The target is a calcineurin-like phosphoesterase domain-containing protein from Actinomycetes.

Target sequence: MKPANARIAQISDLHFGHNVQAVVDTLLVELRDVAATTIAVCGDLTQTAGEAEFRAARAFLDELPAPALVVPGNHDLPGLRLWSRFTRPWRRWRQHIGTDPHGTATHTADGLIVVGVNTARQWGSRADWSRGRINAGQVSAILEAFDKAPEDDLRVLVAHHPFLLTRSAGNRGLVGRSDVALRQLHGRADLLLGGHLHMAYSGVADGLVVAQCGTAVSDRLKGEPNSYNLIEADGDQLTISTRRWTGDRFDTHQRTVYARDGHTWSTV

Starting minibinder sequence: MEELRRLLEELDESEDDGARKEFRYEKSPDDIFNVSLRKDRSMGNLDLNISIRRLDGDEVHKYELTMSKNVDNAFEFLKYIFSQ

Structure prediction before any mutation:
């Protein structure tokens, strides 16, 4: 049994350009107060991938009180302006955030491995934009990273899109389909963190704990106030607390406990 | 979908922690959602445990989700799930 020492703050959909500064300032204090040990930033740092928006996002990331793993979302790509899409769609991301959008990011801490993957699509119909896309190379990199971690480590995958809810399309079609990836991750990951929906929830999907968080600091609300998730690992249990903006602070809105039996999770 | 909203409203009004409703959504002949909604407690927002069995051709996927939302937000969330 591993002692409890991981406190993951899951923030997402920051949408700098539409941020509410009072919430930003309070969230930074909140993250210090809860003593987060790792921060997962689940995409959509910017509203339009604008230069000023990326600078604001960078400044925010630099003030975070714990190591952060950051993945991009749909809004971190230039819109349908063709010249940026033909030349360097990730130029501003690379310049300001500094990570490789085509690779996988890995963060390790005591008892924890966090792997981030870019599921954002550069092409596709508008319906396809609501779904993530992952290719076979990305899945291999995720599994390789998890295989290198100690057996009892919590294995956390961070992606912007909740592709676990995507309908299986069978074995027809193109490389890197999300249904194929989900089957390969079964029993090999513990926790999938995402954003995109601007709605907070958690649960278990085919034995994998899933957590979606709301928008942490933006005015781009979907019927819920700003929130983030605090995730606490304690032996074979995970506690996921949605910390919701009250108008002047963050308070726990909902708390759910999950427990594993081997590599399969269930709600306690 | 008007039935789903009514079921959520009935759960929201119930004082029974074990209150349950069942809902079946057929997106297509080969894509069917069987949904069980259970109220976890009767304070404030509607605290839901949502159990979904999605029949997608030959495959069955099982999801168990937990949320605390008002009726309107729970309804919009389930509509989103069904659109996937």
């Amino acid at each position: 049994m591993k002692p409890a020492n991981a406190r993951i703050a899951q923030i997402s959909d920051l949408h700098f350009g539409h941020n509410v500064q009072a919430v930003v300032d309070t969230l930074l204090v909140e993250l210090r107060d809860v003593a987060a040990t790792t921060i997962a930033v689940c995409g959509d740092l910017t509203q339009t991938a604008g230069e000023a928006e990326f600078r604001a996002a960078r400044a925010f990331l630099d003030e975070l009180p714990a190591p952060a793993l950051v993945v991009p979302g749909n809004h971190d790509l230039p819109g349908l302006r063709l010249w940026s899409r033909f030349t360097r769609p990730w130029r501003r991301w690379r310049q300001h955030i500094g990570t490789d959008p085509h690779g996988t990011a890995t963060h390790t801490a005591d008892g924890l491995i966090v792997v981030g993957v870019n599921t954002a699509r550069q092409w596709g119909s508008r319906a396809d934009w609501s779904r993530g896309r992952i290719n076979a190379g990305q899945v291999s990199a995720i599994l390789e990273a998890f295989d290198k971690a100690p057996e009892d480590d919590l294995r956390v995958l961070v992606a912007h899109h909740p592709f676990l809810l995507t309908r299986s399309a069978g074995n027809r079609g193109l490389v890197g389909r999300s249904d194929v990836a989900l089957r390969q991750l079964h029993g090999r990951a513990d926790l999938l963190l995402g954003g995109h929906l601007h709605m907070a929830y958690s649960g278990v999907a085919d034995g994998l704990v899933v957590a979606q968080c709301g928008t942490a600091v933006s005015d781009r609300l979907k019927g819920e106030p700003n929130s983030y998730n605090l995730i606490e690992a304690d032996g074979d249990q995970l506690t996921i607390s949605t910390r919701r903006w009250t108008g002047d602070r963050f308070d726990t809105h909902q708390r759910t406990v999950y427990a594993r039996d081997g590599h399969t999770w269930s709600t306690v | 979908m008007e039935e789903l909203r009514r079921l959520l409203e009935e759960l929201d009004e119930s004082e029974d922690d074990g209150a349950r409703k069942e809902f079946r959504y057929e997106k297509s002949p080969d894509d069917i959602f069987n949904v069980s909604l259970r109220k976890d407690r009767s304070m404030g927002n509607l605290d839901l445990n949502i159990s979904i069995r999605r029949l997608d051709g030959d495959e069955v996927h099982k999801y168990e989700l937990t949320m605390s939302k008002n009726v309107d937000n729970a309804f919009e969330f389930l509509k989103y799930i069904f659109s996937q």

All structures and binding outcomes here are computed predictions; none comes from an experiment.

Round 1. When you put D47F into the binder, predicted affinity rises. On the binder's third strand, neither Asp47 nor Phe47 keeps a lasting contact with the target, so the contacts do not explain the gain. The variant becomes the working design.

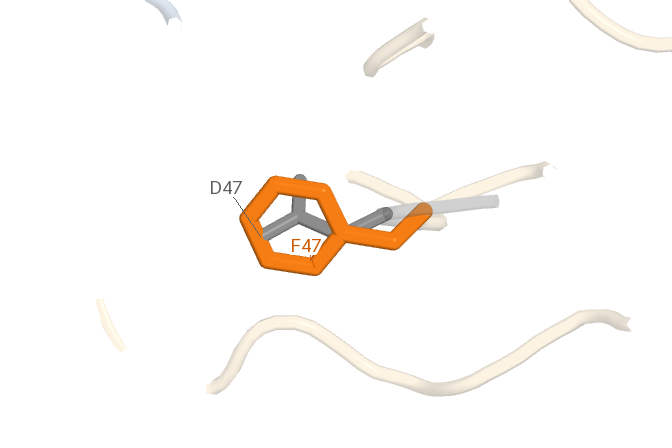
D47F, with the old side chain gray and the new one orange; target residues, blue in close-ups, are too distant to appear here. Dashes in these pictures mark polar contacts in a single prediction; the description keeps to bonds found in a majority of the models.

Round 2. Incorporating R54F/N73K is predicted to reduce affinity sharply. Binder Arg54, on strand 3, hydrogen-bonds to the backbone of target Leu165, while Asn73, on helix 2, does likewise with target Gly223. The variant cannot be placed reliably on the target. Losing those bonds may matter, but neither change can be blamed alone. Both are dropped.

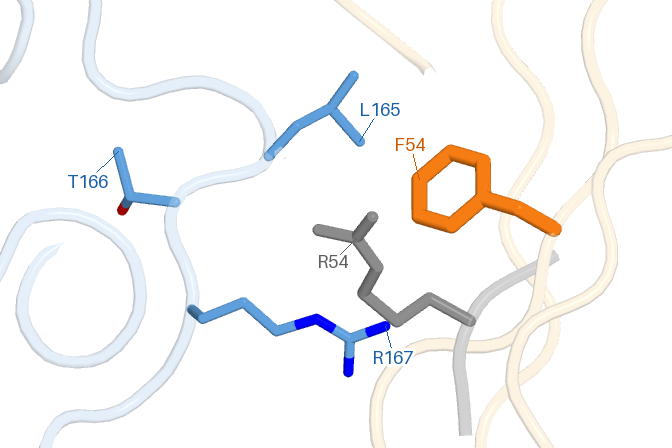
R54F, overlaid on the earlier design's pose, with target Leu165, Thr166 and Arg167.

Round 3. Variant R54V, modelled against the target, shows a loss in affinity. Valine still rests against target Leu165 and Arg167, and it removes a positive charge near the latter. Its side chain cannot hydrogen-bond to the Leu165 backbone, however, which probably costs more in this pose. The binder keeps Arg54.

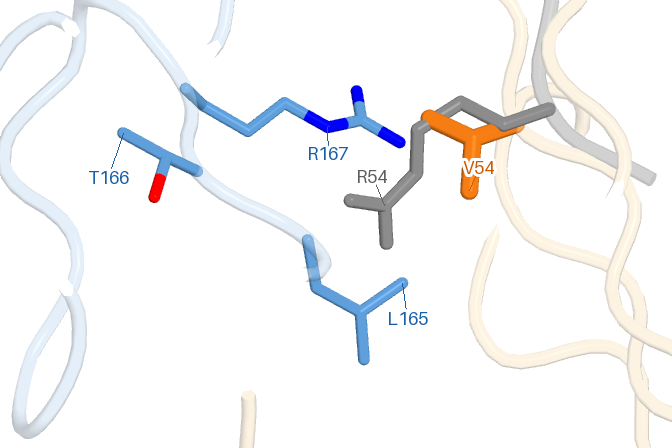
R54V beside target Leu165, Thr166 and Arg167.

Round 4. Effect on affinity of I52F/Y63L: none expected. On strand 4, Leu63 touches target Leu164, Leu165 and Ala205 just as tyrosine does. On strand 3, Phe52 gives up isoleucine's contact with target Leu165, and binder Asp31 loses its salt bridge to target Arg167. Those two contacts seem dispensable here. The working design stands.

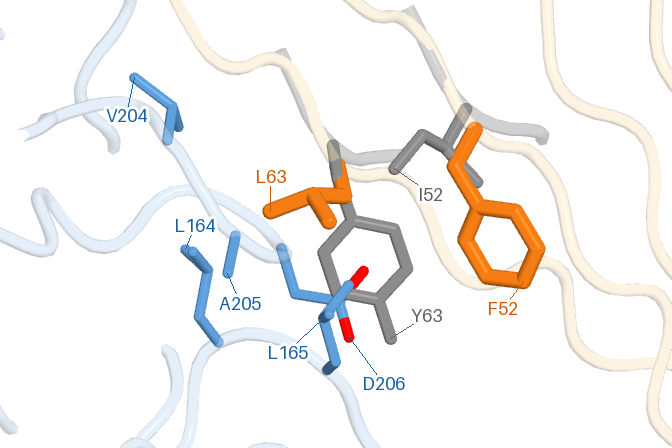
I52F/Y63L near target Leu164, Leu165 and Ala205.

Round 5. When you put E59D into the binder, computed affinity holds. The shorter acid on strand 4 preserves the salt bridge to target Arg183 and adds a hydrogen bond to target Ser168, whose backbone also bonds to binder Asp56. Such bonds compete with water, which may be why they bring no net benefit. Glu59 stays.

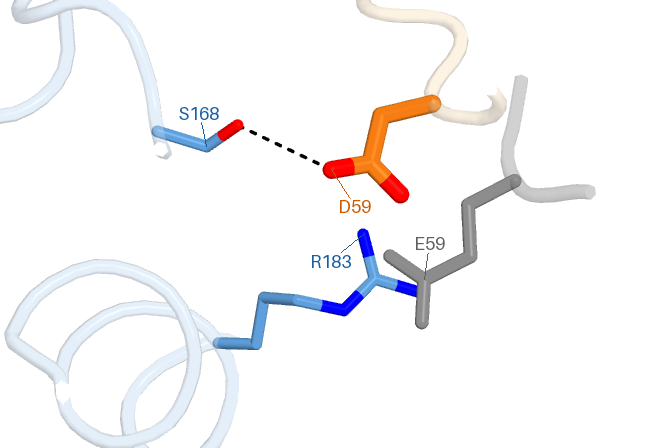
E59D with target Ser168 and Arg183.

Round 6. Incorporating T66S/N70V is expected to boost affinity. Ser66, on strand 4, keeps the backbone pairing with target Ser202 and trades threonine's contact with target Thr256 for a hydrogen bond to Gln254. In a binder loop, Val70 grazes target Gly223, whereas Asn70 has no stable partner.

The binder also shifts, bringing its Met43 against target Gln254 and its Asn45 against target His253, while its Lys69 loses a bond to the backbone of target Ala200. The gain may come from this reseating and cannot be assigned to either change. Both are carried forward.

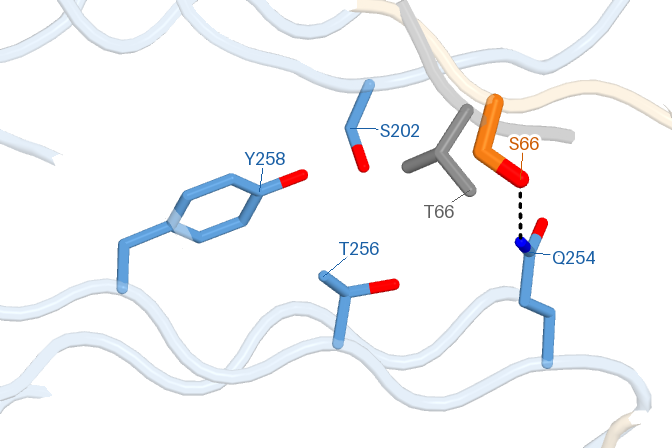
T66S among target Ser202, Gln254, Thr256 and Tyr258.

Round 7. Variant K62N/L65F, modelled against the target, shows a gain in affinity. Both positions lie on strand 4. Asn62 bonds to target Asp206 through its backbone, as lysine does. Phe65 retains leucine's contact with target Tyr201 and also reaches Val210. Fuller coverage of this hydrophobic patch is a plausible cause, though the changes are not tested apart and other contacts rearrange. Both join the working design.

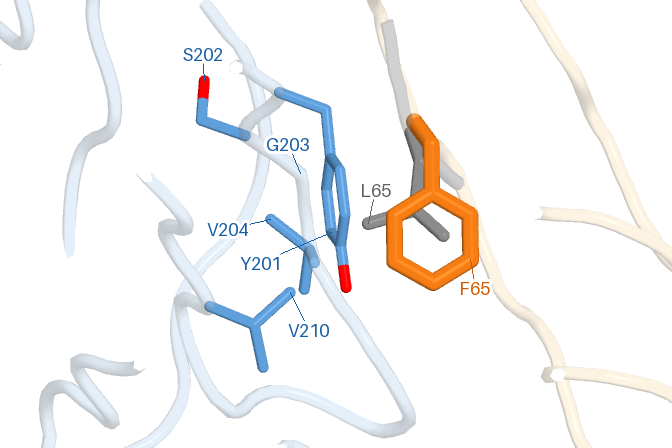
L65F with target Tyr201, Gly203 and Val210.

Round 8. Predicted effect on affinity of R54E/F65W: strongly detrimental. Binder Arg54 now sits near the like charge of target Arg172, and its replacement, Glu54, only brushes target Arg167. Trp65 keeps target Tyr201 and Val210 and adds Gly203 and Ala205, but binder Phe47 and Glu59 lose contacts. The bulky indole may displace the binder, or the charge reversal may hurt. Neither change is kept.

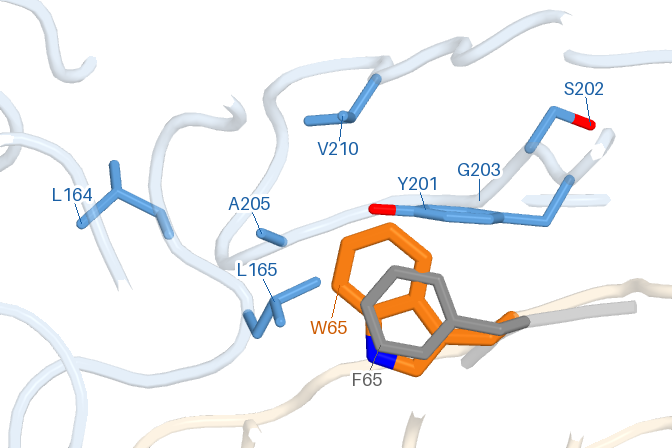
F65W amid target Tyr201, Gly203, Ala205 and Val210.

Round 9. When you put M67Q into the binder, predicted affinity falls steeply. Met67, on strand 4, lies against target Tyr201; with glutamine, no dependable binding arrangement emerges. The two side chains are similar in size, so the likely problem is a polar amide where the aromatic ring favors a nonpolar neighbor. Met67 remains.

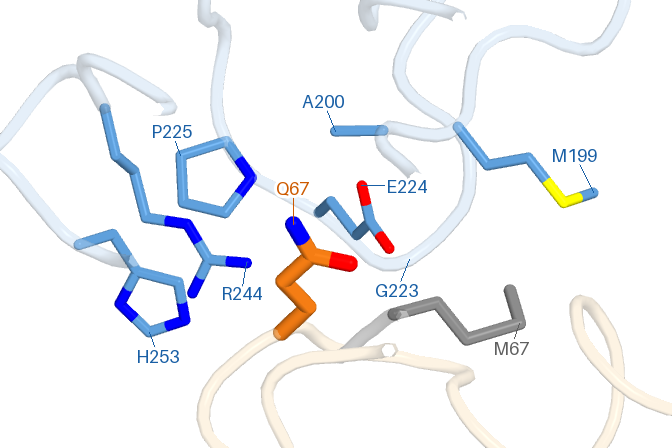
M67Q, superimposed on the earlier design's pose, with target Met199, Ala200, Glu224 and Arg244.

Round 10. Incorporating M43G/S66V is not expected to alter affinity. Glycine removes the contacts that binder loop residue Met43 makes with target Thr252 and Gln254. Val66 touches target Gln254 instead of hydrogen-bonding to it, and still pairs with the Ser202 backbone. Either both changes are mild or they offset each other. The working design is unchanged.

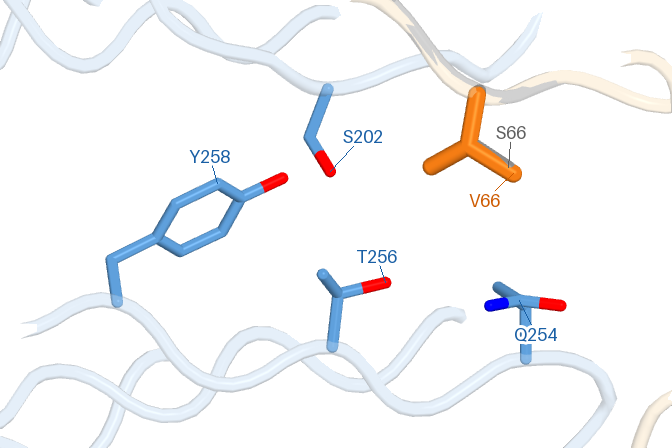
S66V near target Ser202, Gln254 and Thr256.

Round 11. Variant N62Y, modelled against the target, shows no change in affinity. Tyr62 makes the same backbone bonds to target Asp206 as asparagine and lysine, suggesting that this side chain matters little. A new hydrogen bond from binder Glu64 to target Thr267 brings no evident advantage. Asn62 is retained.

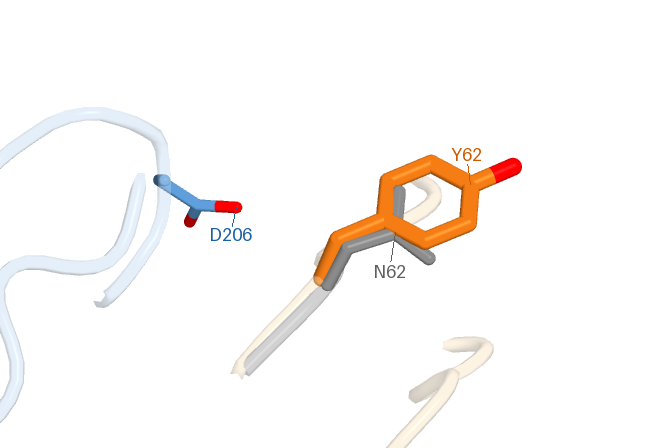
N62Y beside target Asp206.

Round 12. Predicted effect on affinity of Y63I/V70G: severely detrimental. Ile63 keeps tyrosine's contact with target Ala205 but no longer reaches Leu164, which leucine does reach in round 4. Gly70 loses valine's glancing contacts with target Gly223 and Glu224. Poorer packing, a more flexible binder loop, or both could be responsible. The pair is discarded.

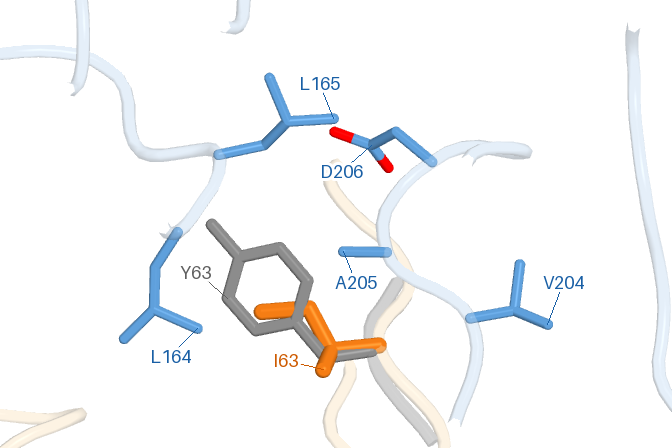
Y63I with target Leu164, Leu165 and Ala205.

Round 13. When you put E59R/Y80M into the binder, computed affinity holds. Arg59 exchanges glutamate's contacts with target Arg167 and Ser168 for a salt bridge to Asp179, close to the target's positive Arg177 and Arg183. On helix 2, Met80 loses tyrosine's packing and hydrogen bond with target Pro162, keeps Leu197 and gains Leu165. These trades may balance, and neither change is adopted.

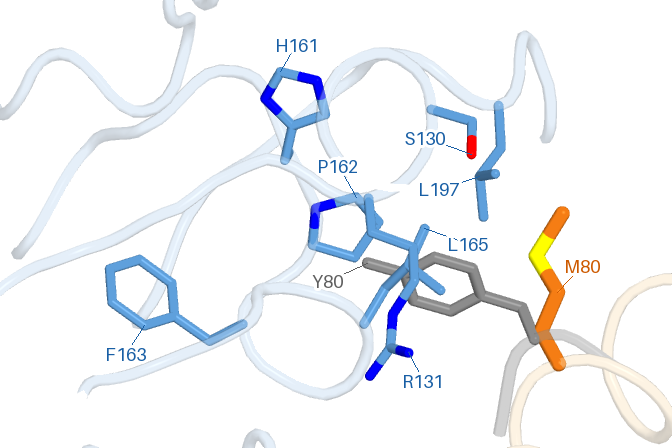
Y80M near target Pro162, Leu165 and Leu197.

Round 14. Incorporating R54H/E64Y is predicted to leave affinity about the same. His54 leans on target Arg167, and binder Asp31 and Asp56 form salt bridges to that residue as Glu59 and His61 lose touch with it. Tyr64, on strand 4, preserves the backbone pairing with target Val204 and adds contact with Thr267. The interface seems to rearrange without net gain, and the working design stands.

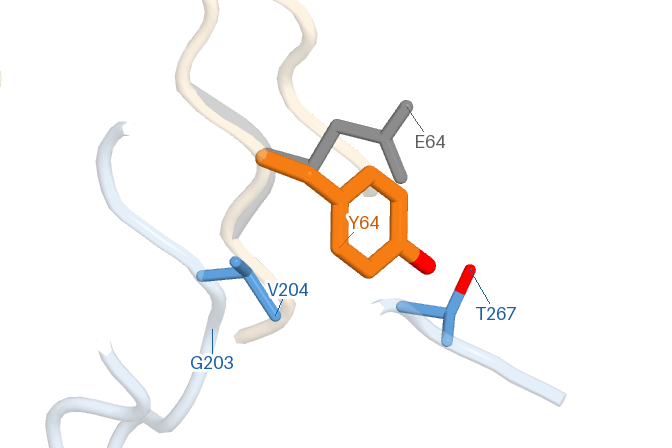
E64Y with target Gly203, Val204 and Thr267.

Round 15. Variant E59W, modelled against the target, shows no change in affinity. Trp59 still touches target Arg167 but lacks glutamate's hydrogen bond to the Ser168 backbone. Together with the aspartate and arginine variants, this suggests a permissive position. Glu59 stays.

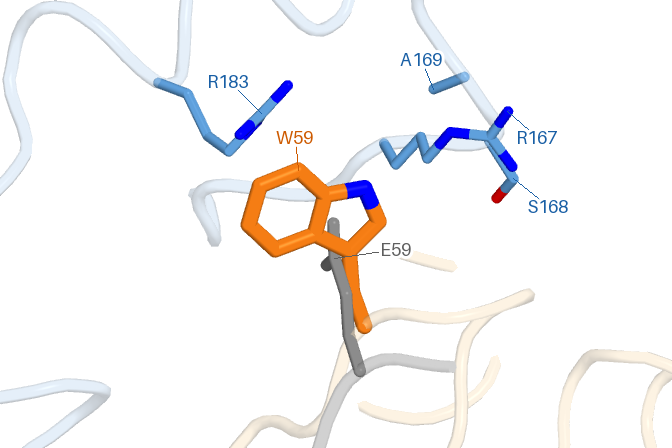
E59W beside target Arg167, Ser168 and Arg183.

The best design overall carries D47F/K62N/L65F/T66S/N70V. Its interface is modelled with confidence, and it is predicted to bind far better than the starting design.

Final sequence: MEELRRLLEELDESEDDGARKEFRYEKSPDDIFNVSLRKDRSMGNLFLNISIRRLDGDEVHNYEFSMSKVVDNAFEFLKYIFSQ

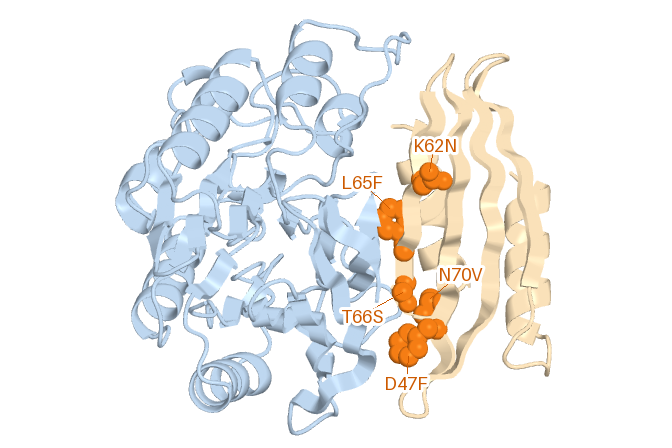
The whole final complex, with the target pale blue, the binder pale orange and side chains that differ from the start as orange spheres.

The predictions favor a binder whose fourth strand pairs with the target's backbone, joining binder positions 62, 64 and 66 to target Asp206, Val204 and Ser202. Those positions accept varied side chains, while their neighbors appear to need well-fitted hydrophobic ones: tyrosine or perhaps leucine at 63 to reach target Leu164, phenylalanine at 65 for target Tyr201 and Val210, and methionine at 67 for Tyr201.

Around this core, the favored binder sets Phe77, Tyr80 and Ile81 against target Tyr201, Leu197 and Leu164, and its Phe47 ends up against target His253 and Gln254. Arginine, or possibly histidine, suits binder position 54, while 59 is tolerant. The predictions argue against glutamine at 67 and valine at 54, and against R54F/N73K, R54E/F65W and Y63I/V70G as pairs.